# Side-chain choices in a minibinder for DNA polymerase III PolC

The target was bacterial PolC-type DNA polymerase III, represented by what may be a single domain: MPSGLSFTAIDFETATANQNSACAIGLVVVEQGIIVDEFYSLIQPPHNQYMWQTTRVHGIRPRDTASAPTFKQLFPQIYPLISNRLMVAHNELFDRGVLRKTMHYYNLPYESLGLNEKWECTFRIYQGKGFKPARLNACCEVLGIELNHHEALSDARACANLYLRHADVPSLA

The starting design was an 82-residue minibinder: QTDEEIIALARSLRDKYSARLREQLGPEAPLVAAGRPRTPRAERAARALSQLDAAAQQVYKNPDWLTAEEVVEFFEEIYFGQ

In silico complex, binder last:
Amino acid sequence: MPSGLSFTAIDFETATANQNSACAIGLVVVEQGIIVDEFYSLIQPPHNQYMWQTTRVHGIRPRDTASAPTFKQLFPQIYPLISNRLMVAHNELFDRGVLRKTMHYYNLPYESLGLNEKWECTFRIYQGKGFKPARLNACCEVLGIELNHHEALSDARACANLYLRHADVPSLA
Amino acid sequence: QTDEEIIALARSLRDKYSARLREQLGPEAPLVAAGRPRTPRAERAARALSQLDAAAQQVYKNPDWLTAEEVVEFFEEIYFGQ
């Protein structure tokens, strides 16, 4: 039986230490326990500027996003996938901050999204089950979930699967 | 394990450099905390404070991303304006 869970899992990659610098987004939309939609895009961050430390993690360079849409240009496609939904992220404080600050940079009204003040956090859920470490790739390794870590859609899909399964994953001793 | 140590390091660096920025702001620090910087210097400090916090959150999300030495360099680049 599919679970009754309906939510959107999200993952951002960022170009600098500034949370307005989203440079990739992955979204996985789940209805009644079933993935019904997925979205991926590169994003041109403000000034198309990168710190080498972020590029080292996700491999995205200024050249890759030189012709990518800005977050403002993508927002009409993103809005229907997240508006008034239960949001899920792995370490949700980070992705919630990125969404809020990137929207603020482009004068988009975050409050119009109708989201909860805090999101569901698969890092916190699995940490509470005794996973050590509880970072995304470690959880996926234990559970046999395929992951191309630091690719926004793959990370979002893994997060969605962690959330879908969490009621059935026992706490570790 | 190294995840917890790296997370603690990032938190400590964020707190250290944030405290230094607030000291440098002096009487302007409460205005910056309220989101109301009044000078270009206060505006730069507000951005640096936000970036220090965001950098810590990035390490918390990906604690295997950087070595301890690289985490120190990351926070130094933010604080010293690089």
């Amino acid at each position: 039986m599919p679970s009754g869970l309906s939510f959107t899992a999200i993952d951002f990659e960022t170009a600098t230490a500034n949370q307005n610098s989203a440079c990739a987004i992955g979204l996985v939309v789940v209805e009644q326990g079933i993935i019904v939609d997925e979205f991926y895009s590169l994003i041109q961050p403000p000034h198309n500027q990168y710190m080498w430390q972020t590029t080292r993690v996700h491999g995205i360079r200024p050249r890759d996003t030189a012709s990518a849409p800005t977050f403002k240009q993508l927002f009409p496609q993103i809005y229907p996938l997240i508006s008034n939904r239960l949001m899920v992220a792995h370490n949700e404080l980070f992705d919630r901050g990125v969404l809020r600050k990137t929207m603020h940079y482009y004068n988009l009204p975050y409050e119009s999204l109708g989201l909860n003040e805090k999101w569901e956090c698969t890092f916190r859920i699995y940490q509470g089950k005794g996973f050590k470490p509880a970072r995304l790739n470690a959880c996926c390794e234990v559970l046999g979930i395929e992951l191309n870590h630091h690719e926004a859609l793959s990370d979002a899909r893994a997060c969605a699967n962690l959330y879908l399964r969490h009621a059935d994953v026992p706490s570790l001793a | 394990q190294t995840d917890e140590e790296i997370i603690a390091l990032a938190r400590s660096l964020r707190d250290k450099y944030s405290a230094r920025l607030r000291e440098q702001l002096g009487p302007e620090a409460p205005l910056v905390a309220a989101g109301r910087p009044r000078t270009p210097r206060a505006e730069r400090a507000a951005r640096a404070l936000s970036q220090l916090d965001a950098a810590a959150q990035q390490v918390y999300k990906n604690p295997d991303w950087l070595t301890a030495e690289e985490v120190v360099e990351f926070f130094e680049e933010i604080y010293f304006g690089q």

The binder met the target mainly through helix 3, helix 4 and the loop between them. On helix 3, Lys61 formed salt bridges with target Asp11 and Asp95, while its neighbours lay against target Gln19, Leu93 and Phe94. The loop reached target Arg135, as did Asp3 of binder helix 1. Helix 4 faced target Met51, Gln53 and Arg56.

All structures and binding effects described here were computed, and none was measured at the bench.

## The loop and its flanking helices

The first design carried Pro63→Asp, replacing a loop proline that rested against target Arg135. It was predicted to bind worse than the starting design and was set aside. No reliable placement on the target emerged. An acid might seem a natural partner for arginine, but proline also restricts the backbone, and that stiffness may have mattered more.

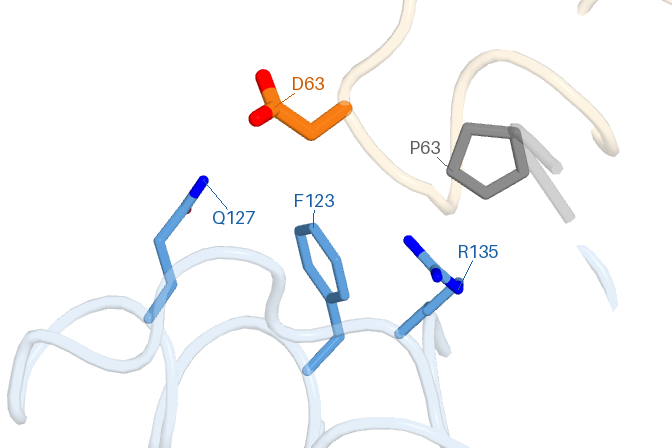
Pro63→Asp laid onto the earlier design's pose, with the old side chain gray, the new one orange, and target Phe123, Gln127 and Arg135 blue. Here and below, any dashes link polar atoms that lie close in one sampled model; the text counts only contacts that most of the models share.

On helix 3, Ala54→Asp changed a small residue that touched target Gln19. The edit was predicted to strengthen binding, giving a new best design so far. Asp54 kept that contact, hydrogen-bonded to the Gln19 backbone and formed a salt bridge with target Lys101. Elsewhere, binder Asp3 settled against target Arg135, and binder Gln51 left target Ala17. The carboxylate probably helped by engaging polar partners that a methyl group could not.

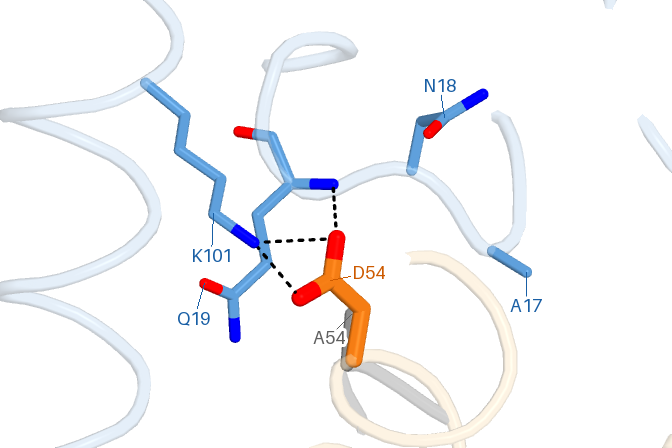
Ala54→Asp beside target Ala17, Asn18, Gln19 and Lys101.

With Asp54 in place, Glu73→Asp shortened a helix 4 residue that only grazed target Trp52. Predicted binding was about the same, and the edit was not kept. Asp73 had no persistent partner on the target, suggesting that little depended on this peripheral contact.

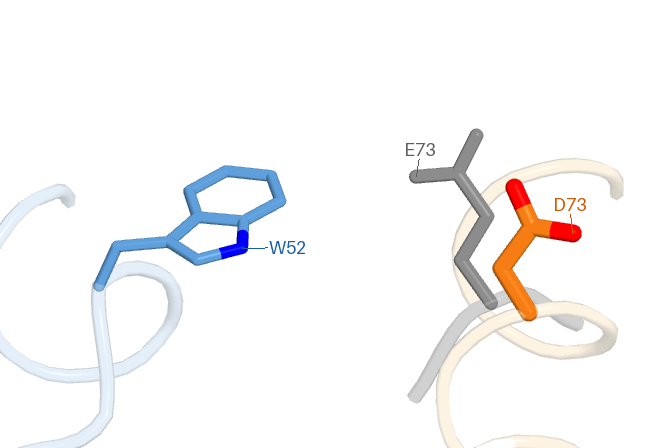
Glu73→Asp near target Trp52.

Pro63→Asp was then tested in the Asp54 background, again removing the ring that lay against target Arg135. This time the predicted loss was large, and proline stayed. The complex could not be modelled with confidence, so a role for proline in shaping the loop remained an inference.

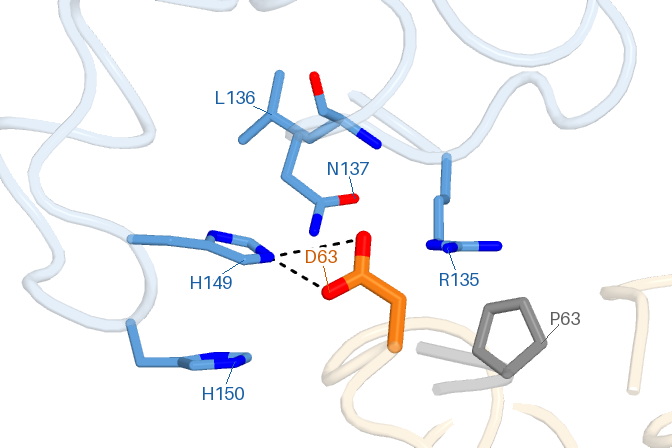
Pro63→Asp with target Arg135, Leu136, Asn137, His149 and His150.

## Helix 3 and the surface around target Ala17 and Gln19

Binder Gln57 hydrogen-bonded to target Gln19 and leaned on target Leu93. The edit Gln57→Ser was predicted to weaken binding and was dropped. Serine only brushed target Gln19, Leu93 and Phe94. Although still polar, it was probably too short to span the gap as glutamine had.

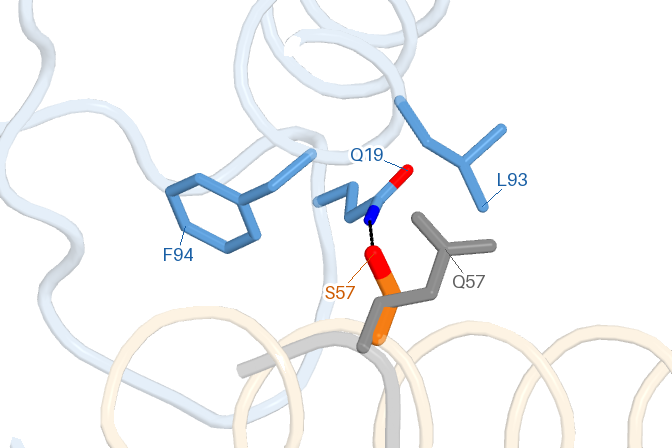
Gln57→Ser facing target Gln19, Leu93 and Phe94.

The next design combined Asp3→Tyr with Asp54→Val. Asp3 had touched target Pro133 and paired with Arg135, while Asp54 had engaged target Gln19 and Lys101. Together the edits were predicted to be very damaging, and neither was retained. There was no dependable pose to inspect. Removing the acidic partners of both basic residues was a plausible cause, but the cost could not be divided between the edits.

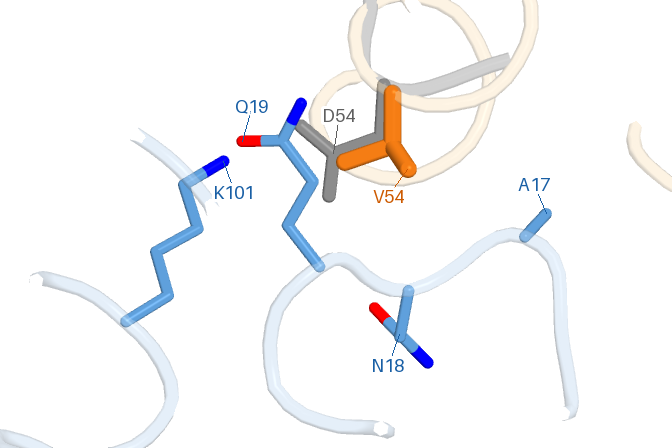
Asp54→Val laid onto the earlier design's pose, near target Ala17, Asn18, Gln19 and Lys101.

Gln57→Tyr came together with Asp64→Gln. The former replaced the partner of target Gln19 and Leu93; the latter neutralized a loop residue that formed a salt bridge with target Arg135 and a hydrogen bond with Asn137. This design was predicted to bind far worse than the best design so far and was discarded. Its position on the target was uncertain, leaving the bulky ring, the missing charge or both as possible reasons.

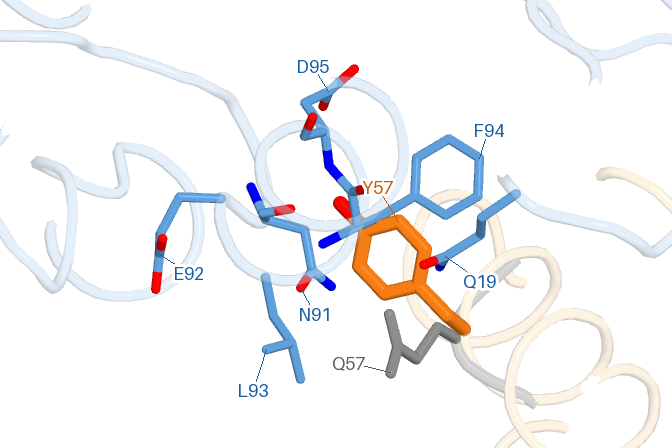
Gln57→Tyr laid onto the earlier design's pose, among target Gln19, Asn91, Glu92, Leu93, Phe94 and Asp95.

On helix 4, Ile78→Met altered a residue in faint contact with target Ala17. The edit was predicted to be tolerated without clear benefit, so isoleucine remained. Methionine reached target Met51, but binder Lys61, Trp65 and Leu66 lost their packing against target Asn91, Thr54 and Gln53, respectively. These changes may have cancelled out.

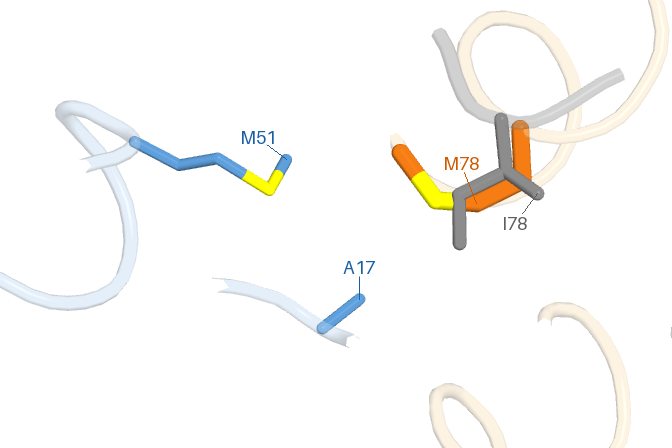
Ile78→Met beside target Ala17 and Met51.

Ser50→Tyr and Gln57→Ala changed helix 3 at a serine hydrogen-bonded to target Lys101 and at the glutamine spanning target Gln19 and Leu93. A large predicted loss followed, and both edits were rejected. No trustworthy model of the complex was obtained. The result agreed with the earlier cost of shortening Gln57, although tyrosine at position 50 could also have contributed.

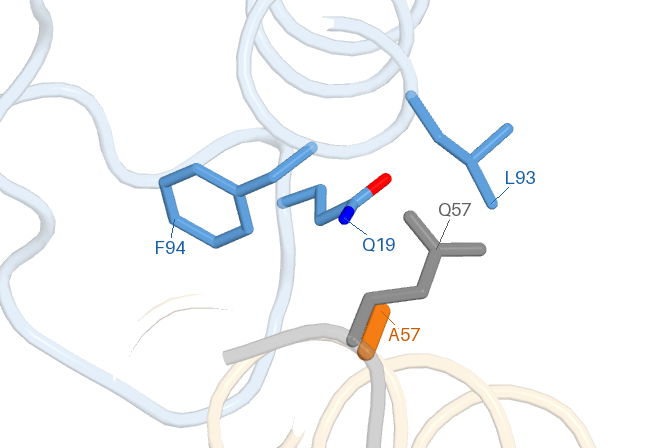
Gln57→Ala with target Gln19, Leu93 and Phe94.

Another design paired Asp54→Phe with Gln58→Phe. Asp54 had bonded to target Gln19 and Lys101, and Gln58 had lain against target Phe94. The pair was expected to enhance affinity and was carried forward. Phe54 gave up the polar bonds but spread over target Thr14, Ala17, Asn18, Gln19, Phe94 and Val98, while Phe58 covered target Thr54 and Val57. Binder Asn62 gained contacts with target Val57 and His150, although binder Gln57 lost its hydrogen bond and Asp3 its packing. Burial of nonpolar surface probably outweighed the losses, but neither ring could be credited alone.

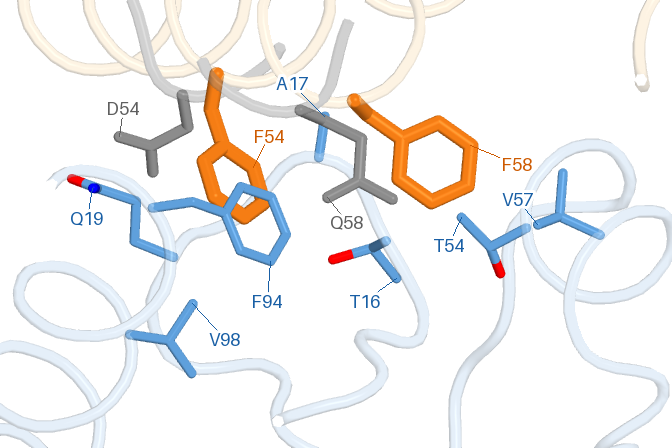
Asp54→Phe and Gln58→Phe with target Thr16, Ala17, Gln19, Thr54, Val57, Phe94 and Val98.

## Along the target helix bearing Trp52 and Val57

Glu70→Asp shortened a helix 4 acid that touched target Trp52 and formed a salt bridge with Arg56. It was predicted to be advantageous and joined the best design so far. Asp70 preserved those contacts, and its backbone hydrogen-bonded to target Gln53. The shorter side chain may have let the helices sit closer while keeping the charges paired.

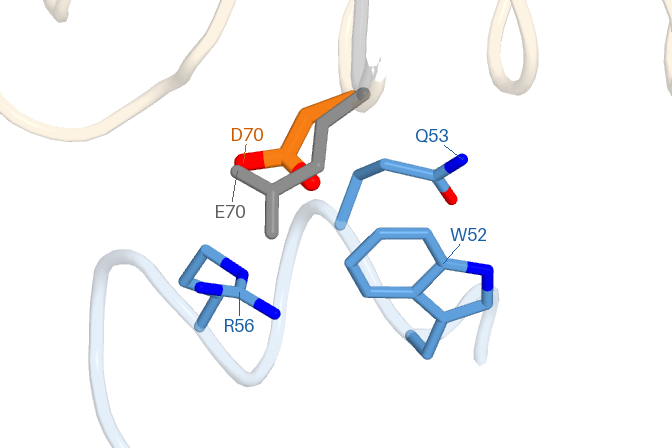
Glu70→Asp opposite target Trp52, Gln53 and Arg56.

Next, Phe54→Asp was combined with Trp65→Gly. This removed the ring covering the target patch around Gln19 and Phe94, along with a loop tryptophan that touched target Val57 and hydrogen-bonded to His150. The design was predicted to bind better, and both edits were kept. Asp54 recovered its bonds to target Gln19 and Lys101, whereas Gly65 scarcely reached target Arg56 and Val57. Binder Gln57 again engaged target Gln19 and Leu93, and binder Leu66 met target Gln53, although binder Asn62 lost its bond to target His150. The restored polar network, a loop freer to settle, or both could explain the predicted gain.

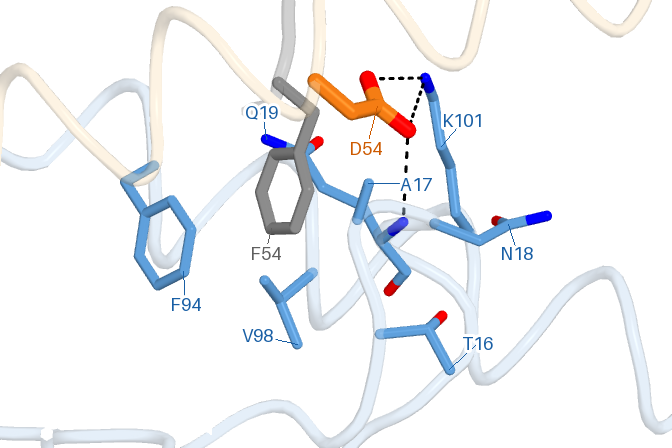
Phe54→Asp amid target Thr16, Ala17, Asn18, Gln19, Phe94, Val98 and Lys101.

In the loop, Gly65→Tyr and Leu66→Ser replaced the barely engaged glycine and a leucine nestled against target Gln53, Arg56 and Val57. The combination was expected to reduce affinity and was not adopted. Tyr65 reached target Val57 and His150, but Ser66 held no lasting contact. Binder Pro63 also left target Arg135, and binder Phe74 left target Thr54. The new ring apparently did not make up for the lost packing, though neither edit was tested alone.

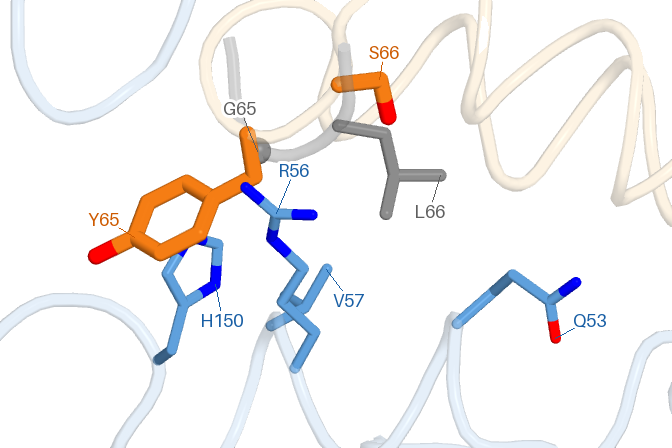
Gly65→Tyr and Leu66→Ser near target Gln53, Arg56, Val57 and His150.

Glu77→Gln removed the charge from a helix 4 residue that touched target Met51 and hydrogen-bonded to Trp52 and Gln53. Predicted binding hardly changed, and glutamate was retained. Of those contacts, glutamine lost only the bond to Trp52, suggesting that neither this bond nor the charge was essential.

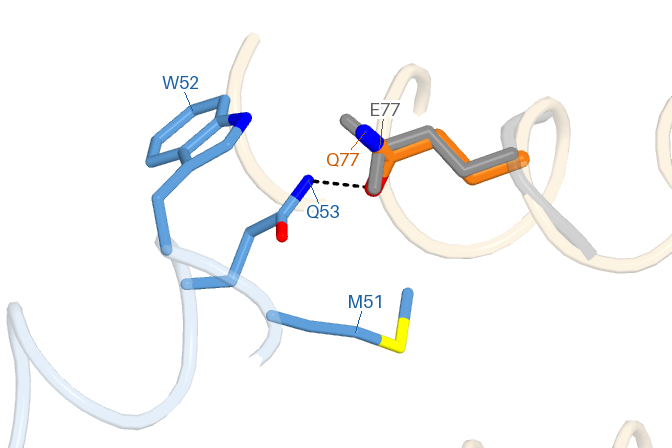
Glu77→Gln beside target Met51, Trp52 and Gln53.

One helical turn away, Glu73→Gln neutralized a residue that now rested on target Trp52. The edit was predicted to be neutral and was not carried forward. Glutamine lay against the same ring, so the contact probably did not depend on charge.

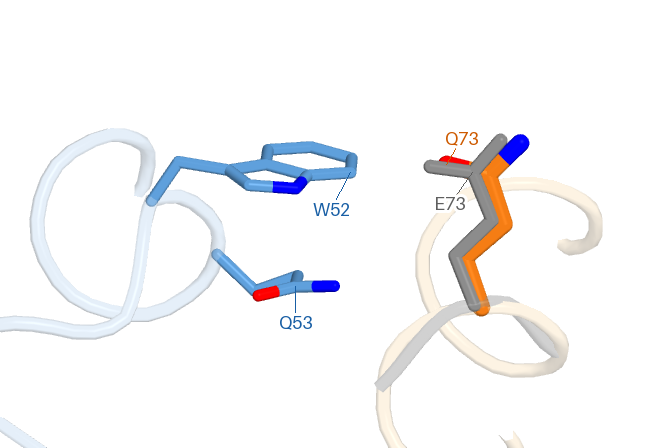
Glu73→Gln with target Trp52 and Gln53.

## Target Asp11 and Asp95, and the Trp52 edge

Lys61→Leu was tested with Glu73→Asp. Lys61 had paired with target Asp11 and Asp95 while lying along Asn91 and Phe94, and Glu73 had touched target Trp52. The edits were predicted to weaken binding greatly and were rejected. Leu61 kept the packing but lost the salt bridges, and Asp73 only skimmed target Trp52 and Gln53. Binder packing against target Arg135 and Arg56 also diminished. Because Glu73→Asp alone had made little difference in an earlier background, the missing lysine charge was the likelier cause.

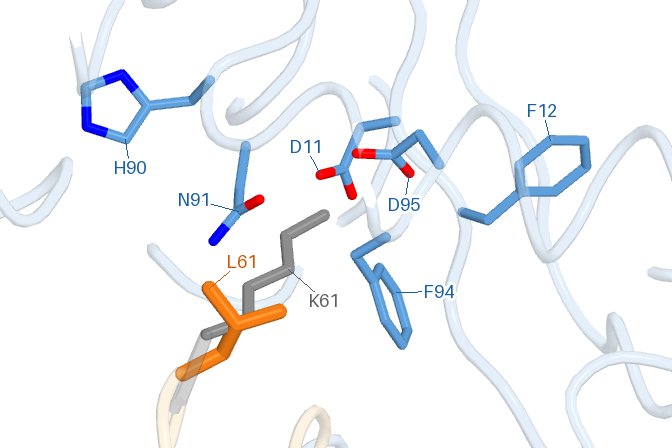
Lys61→Leu among target Asp11, Phe12, His90, Asn91, Phe94 and Asp95.

## The whole interface

The best design overall carried Ala54→Asp, Gln58→Phe, Trp65→Gly and Glu70→Asp. It was predicted to bind far better than the starting design, and its interface was modelled with confidence.

Its sequence was: QTDEEIIALARSLRDKYSARLREQLGPEAPLVAAGRPRTPRAERAARALSQLDDAAQFVYKNPDGLTAEDVVEFFEEIYFGQ

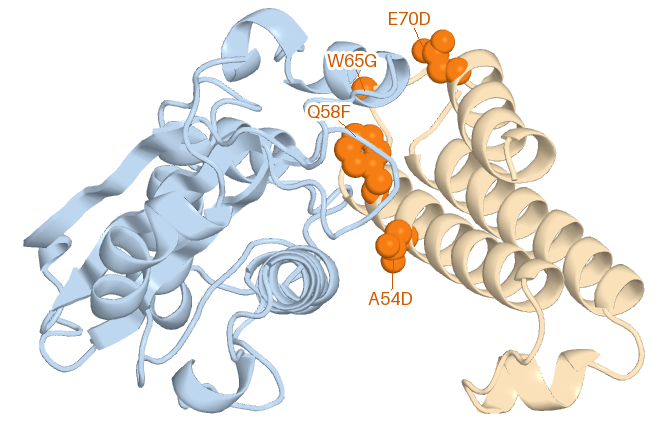
The final complex, with the target pale blue, the binder pale orange and the side chains that differ from the start as orange spheres.

The predictions favored a binder whose charges complemented the target's: Lys61 for target Asp11 and Asp95, Asp54 for target Lys101, a short acid at position 70 for target Arg56, and Asp3 and Asp64 for target Arg135. Between these, they favored a long polar residue at binder position 57, proline at 63, and nonpolar Phe58 and Leu66 against target Val57. Support for positions 3, 58, 61, 64 and 66 came from contacts and paired edits only.

Phenylalanine at binder position 54 and glycine at 65 each suited a favorable combination, while positions 73, 77 and 78 tolerated conservative edits. The predictions argued against putting aspartate at 63 or shortening Gln57, and against combinations that stripped the charge from Lys61, removed an acid facing target Arg135, or traded Leu66 for a small polar residue.